# Reshaping a nanobody against an ArsR family regulator

The target was a bacterial transcriptional regulator of the ArsR family, or possibly one domain of it. Its site combined helices carrying both hydrophobic and charged side chains, a strand phenylalanine, and a C-terminal loop.

Target sequence: MNDQCCQIFHALGDKTRLKILELLKEKEICVTDICTHFDMTQPSISHHLDILKRAGLVSSEKRGREVYYTFKKDILVECCGKQFSVFDLALKPK

Starting nanobody: QVQLQESGGGLVQPGGSLRLSCAASGTDSIVIIMGWYRQAPGKERELVASIIASLLSKYAESVEGRFTISRDNVKNTLYLQMNSLKPEDTAMYYCRDEMSGSWGQGTQVTVSS

Numbering is sequential along each chain and follows no antibody scheme. Every structure and ranking here came from prediction, and none from measurement.

At the start, the nanobody's first binding loop, CDR1, lay against the target between Phe9 and Leu18. CDR2 reached target Glu22, Leu76 and the C-terminal tail, while CDR3 met target Phe9 and Phe84. A script made each design by changing the incumbent, the best design up to that point.

## Ile30→Asn + Ile52→Glu + Leu55→Trp

This design ranked far lower than the start and yielded no reliable pose. CDR1's Ile30 had rested on target Leu18, and CDR2's Ile52 and Leu55 on target Leu76 and Phe71, respectively. A charge in that greasy patch, or an oversized ring, could have been responsible, but the changes were not separated.

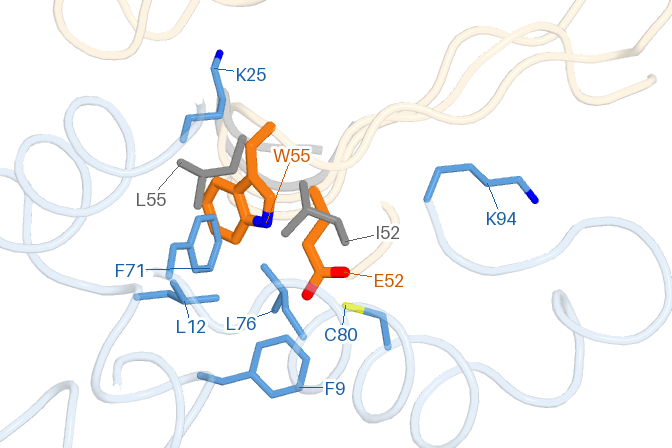
Leu55→Trp and Ile52→Glu laid onto the earlier pose near target Phe71, Leu76 and Cys80, with old side chains gray, new ones orange and target residues blue. Each close-up shows one of several predicted models, with close polar atoms joined by dashes; a bond that most other predictions lack is treated as absent in the text.

## Ile52→Met + Ser54→Ala + Ser57→Leu

These CDR2 changes ranked lower. Met52 added contacts with target Phe9 and Phe87, but Ala54 lacked the hydroxyl that had bonded to target Glu22, and Leu57 traded a backbone hydrogen bond with target Lys94 for packing. Extra hydrophobic contact apparently did not repay the lost bonds.

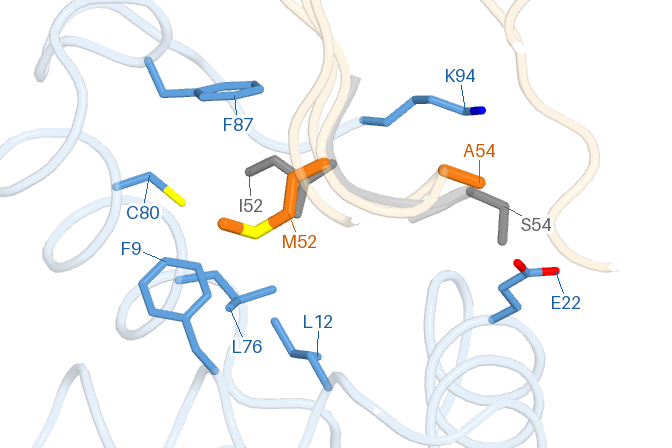
Ile52→Met and Ser54→Ala, with target Phe9, Glu22 and Phe87.

## Ala53→Ile + Leu55→Tyr + Lys58→Glu

The result ranked far lower, and the nanobody could not be placed with confidence. In CDR2, Ala53 had sat against target Leu18, Leu55 against Leu21 and Phe71, and Lys58 against Pro93. Crowding at the first two positions or charge reversal at the third may have spoiled the fit.

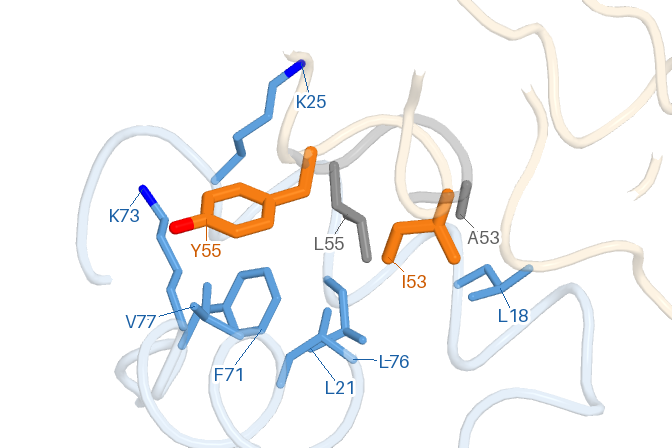
Leu55→Tyr and Ala53→Ile, with target Leu18, Leu21 and Phe71.

## Lys58→Tyr

Tyrosine at this CDR2 position ranked higher, giving a new incumbent. Lysine had leaned on target Pro93, whereas the ring met target Phe87 and Leu91. An aromatic face probably suited those hydrophobic residues well enough to outweigh the loss of binder Ser54's backbone bond to target Lys25.

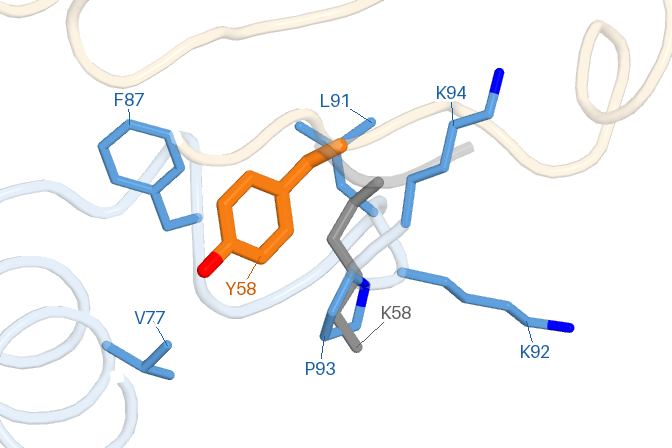
Lys58→Tyr, with target Phe87, Leu91 and Pro93.

## Ser50→Phe + Ile51→Phe + Ser57→Thr

Against the new incumbent, this CDR2 trio ranked far lower. Position 50 kept target Val86 but exchanged Phe87 for Leu91. Phe51 found no lasting partner, and Thr57, like serine, only grazed the tail. Binder Ile33 and Ile52 also lost target Phe87, suggesting that added bulk disturbed the packing around it.

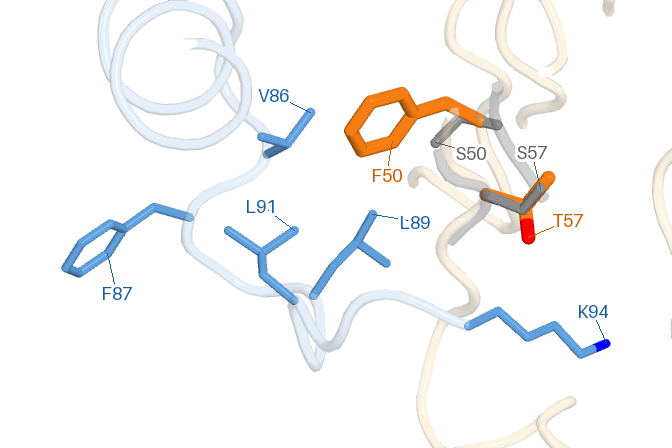
Ser50→Phe and Ser57→Thr, with target Val86, Phe87, Leu91 and Lys94.

## Ser50→Pro + Ser54→Arg + Tyr59→Val

This CDR2 trio ranked higher and was carried forward. Pro50 added target Leu91 while keeping Val86 and Phe87. Arg54 replaced serine's hydrogen bond to target Glu22 with a salt bridge and restored the backbone bond to Lys25. Val59 formed a backbone hydrogen bond with target Lys92, which tyrosine had only brushed. Any of the three could have contributed.

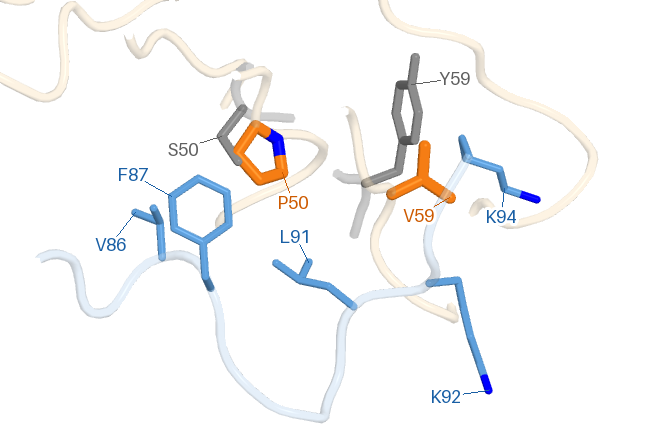
Ser50→Pro and Tyr59→Val, with target Phe87, Leu91 and Lys92.

## Ile33→Val

Valine here ranked about level, so the incumbent stayed. The shorter CDR1 side chain let go of target Phe9 but kept Phe84 and Phe87, which apparently sufficed.

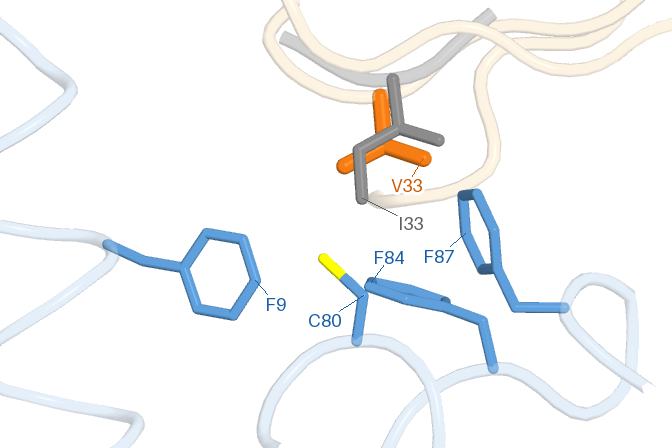
Ile33→Val, with target Phe9, Phe84 and Phe87.

## Leu55→Tyr + Leu56→Gln + Tyr58→Trp

Together these ranked far lower, with no dependable pose. In CDR2, Leu55 had fitted against target Leu21 and Phe71, Leu56 against Lys73 and Leu76, and Tyr58 against the tail. Enlarging two side chains and making another polar plausibly upset this largely hydrophobic packing.

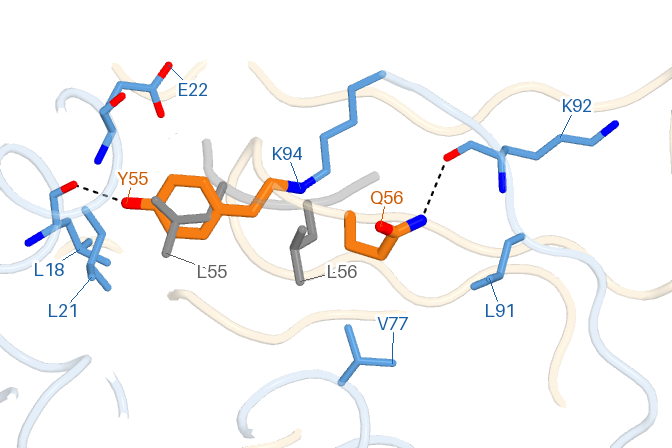
Leu55→Tyr and Leu56→Gln, with target Leu21, Glu22 and Val77.

## Arg54→Gln

Glutamine ranked lower than arginine. It still touched target Glu22 and kept the backbone bond to Lys25, but a neutral amide cannot form a salt bridge. That loss probably mattered, although contacts with target Leu91 and Lys92 also disappeared elsewhere.

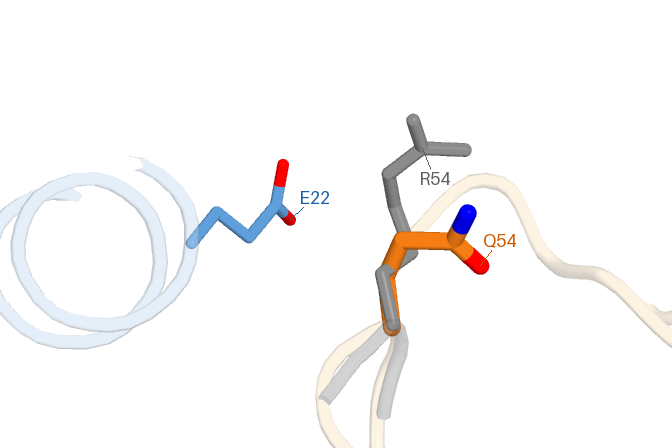
Arg54→Gln beside target Glu22.

## Ile32→Val + Ser57→Gly + Tyr58→Lys

This combination ranked far lower and produced no trustworthy complex. CDR1's Ile32 had touched target Leu12, while CDR2's Ser57 and Tyr58 had held the target's tail. Returning to lysine undid an earlier gain, and flexible glycine may have loosened the backbone pairing with target Lys94.

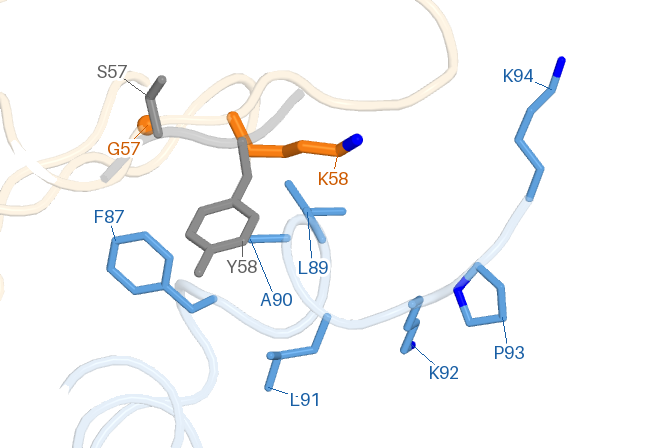
Tyr58→Lys and Ser57→Gly, with target Phe87, Leu91 and Lys94.

## Glu98→Asp

Shortening this CDR3 residue gave a lower rank. Glutamate had packed against target Val86, whereas aspartate merely skimmed Phe84 and Val86. The charge was unchanged, so reach was the likely difference.

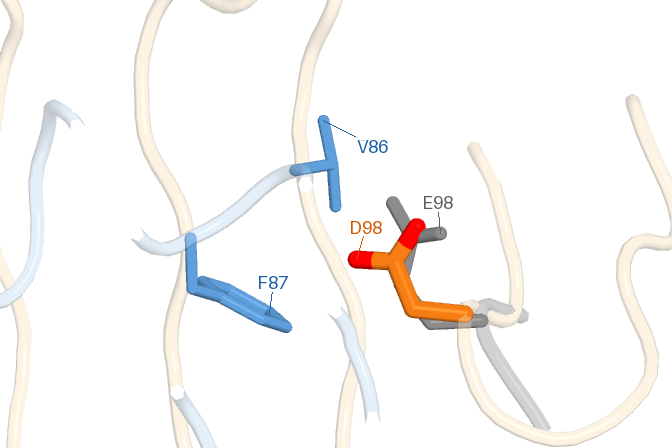
Glu98→Asp, with target Val86 and Phe87.

## Val31→Ile + Ile33→Val + Ile52→Val

This design ranked higher and became the incumbent. CDR1 position 31 had no stable target contact before or after, and both new valines kept their predecessors' partners, including target Phe87. Nearby, binder Leu55 gained target Leu76, and binder Leu56 gained target Val77, so CDR2 may have settled more closely. Ile33→Val alone had been neutral, pointing to the other changes or the combination.

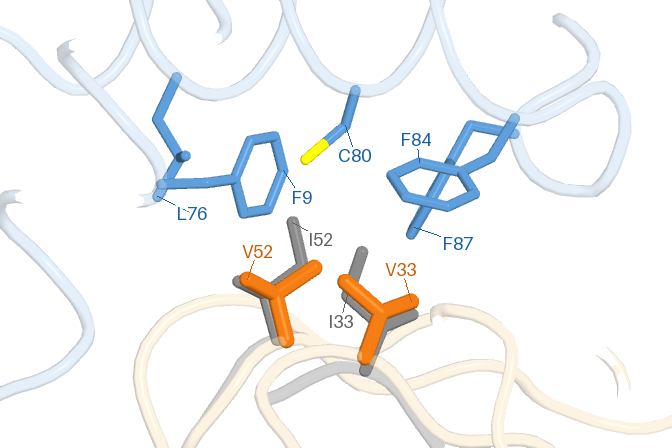
Ile33→Val and Ile52→Val, with target Phe9, Leu76, Cys80 and Phe87.

## Leu56→Gly

With glycine here, the design ranked far lower. Leucine had covered target Lys73, Leu76 and Val77, while glycine only brushed Ala90 and Leu91. New tail contacts appeared, but binder Val33 lost target Phe84 and binder Pro50 lost target Phe87. The leucine probably anchored CDR2 to the helix.

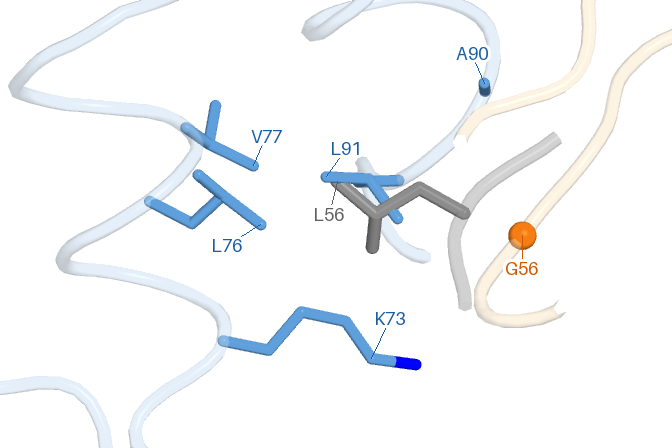
Leu56→Gly, with target Lys73, Leu76, Val77 and Leu91.

## Val52→Ile + Ala53→Val + Arg54→Ser

These CDR2 changes ranked about the same and were not kept. Positions 52 and 53 retained their partners, and Ser54 offered target Glu22 a hydrogen bond in place of the salt bridge. A few packing contacts vanished elsewhere. Glutamine had made neither bond, so a direct polar link may have mattered more than charge itself, though the accompanying changes blurred the comparison.

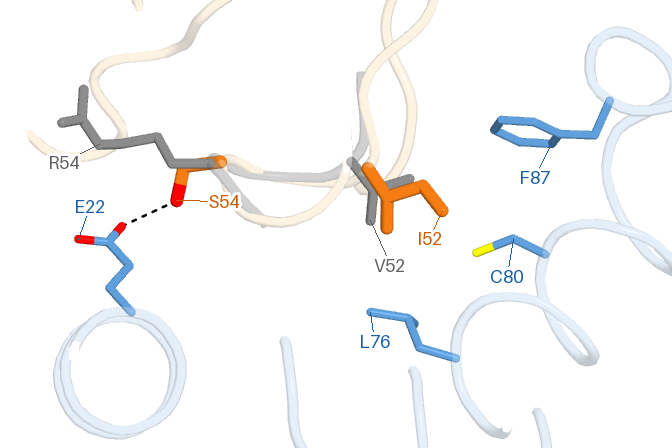
Val52→Ile and Arg54→Ser, with target Glu22, Leu76 and Cys80.

## Ile32→Ser + Pro50→Gly + Tyr58→Val

The design ranked far lower, and its pose shifted. In CDR1, Ser32 kept target Leu12 but bonded to the backbone of Phe9 instead of packing against it. In CDR2, Gly50 and Val58 left target Phe87 and Leu91 for Phe84, which glycine hardly reached. The smaller residues seemingly could not hold the target's loop as before.

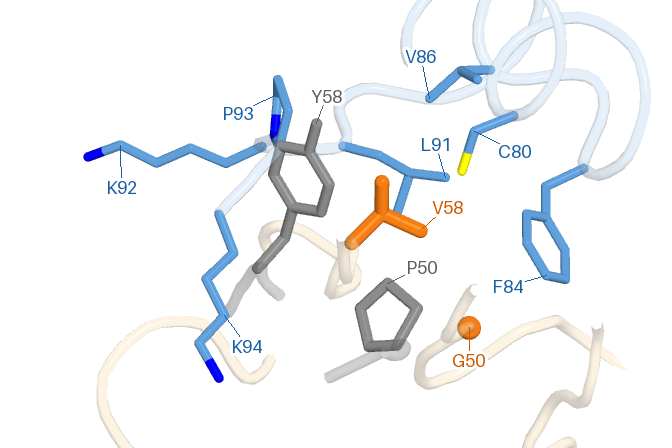
Tyr58→Val and Pro50→Gly, with target Phe84, Val86 and Leu91.

## Tyr58→Phe

Phenylalanine ranked lower than tyrosine. The ring kept target Leu91, Lys92 and Pro93 but exchanged Phe87 for Val77, and some packing was lost elsewhere. Tyrosine's hydroxyl may have helped position the ring, although no hydrogen bond from it was seen that would explain the preference.

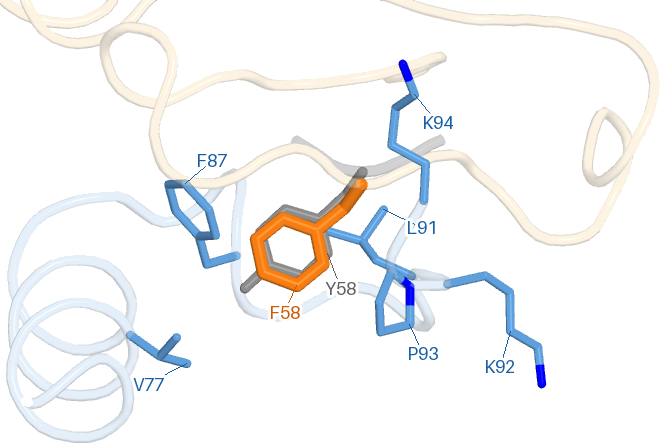
Tyr58→Phe, with target Val77, Phe87 and Leu91.

## Val33→Ala + Leu56→Lys + Tyr58→His

This set ranked far lower, leaving the pose uncertain. CDR1's Val33 had touched target Phe9, Phe84 and Phe87, while CDR2's Leu56 and Tyr58 had covered helix and tail. Each replacement was smaller or more polar, which likely eroded the hydrophobic interface.

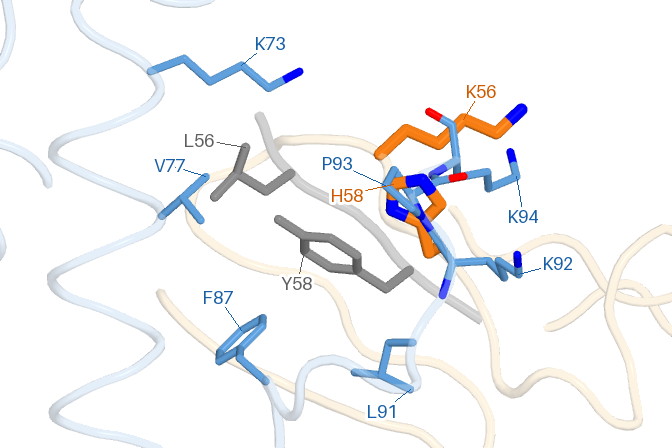
Tyr58→His and Leu56→Lys laid onto the earlier pose, with target Lys73, Val77 and Phe87.

## The final design

The best design came from Val31→Ile + Ile33→Val + Ile52→Val, added to Lys58→Tyr and Ser50→Pro + Ser54→Arg + Tyr59→Val. It ranked far higher than the start, and its interface was predicted with confidence.

Final nanobody: QVQLQESGGGLVQPGGSLRLSCAASGTDSIIIVMGWYRQAPGKERELVAPIVARLLSYVAESVEGRFTISRDNVKNTLYLQMNSLKPEDTAMYYCRDEMSGSWGQGTQVTVSS

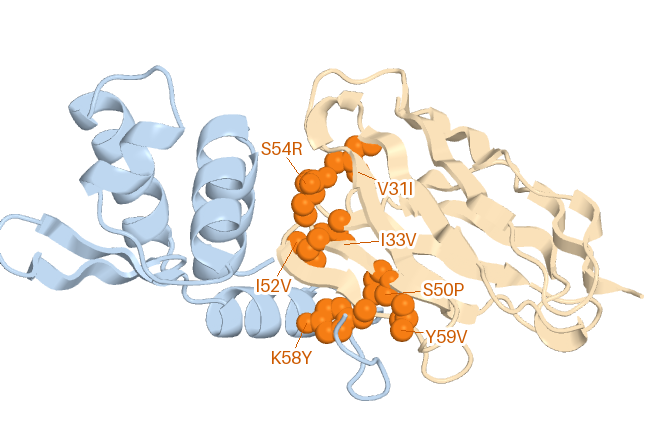
The final complex, with the target pale blue, the binder pale orange and side chains that differ from the start as orange spheres.

## What this target wants

The predictions favored a closely fitted hydrophobic surface built mainly from CDR2. The clearest evidence was for binder Leu56 against target Leu76 and Val77, and binder Tyr58 against target Phe87 and Leu91, where tyrosine outranked both lysine and phenylalanine. Compact nonpolar residues at binder positions 33, 50 and 52 surrounded target Phe87, while binder Ile30, Ile32 and Leu55 covered the helices, though these last three were only changed in combinations.

Around that surface, the models preferred a polar partner for target Glu22 at binder position 54: arginine, or possibly serine. They also favored glutamate's reach at binder position 98. In the best design, binder Ser57 and Val59 paired backbone to backbone with target Lys94 and Lys92.

The predictions argued against stripping the side chain from binder position 56. More tentatively, since these changes came in groups, they disfavored large rings at binder positions 50, 51 and 55, and polar or charged residues at 30, 32, 52 and 56.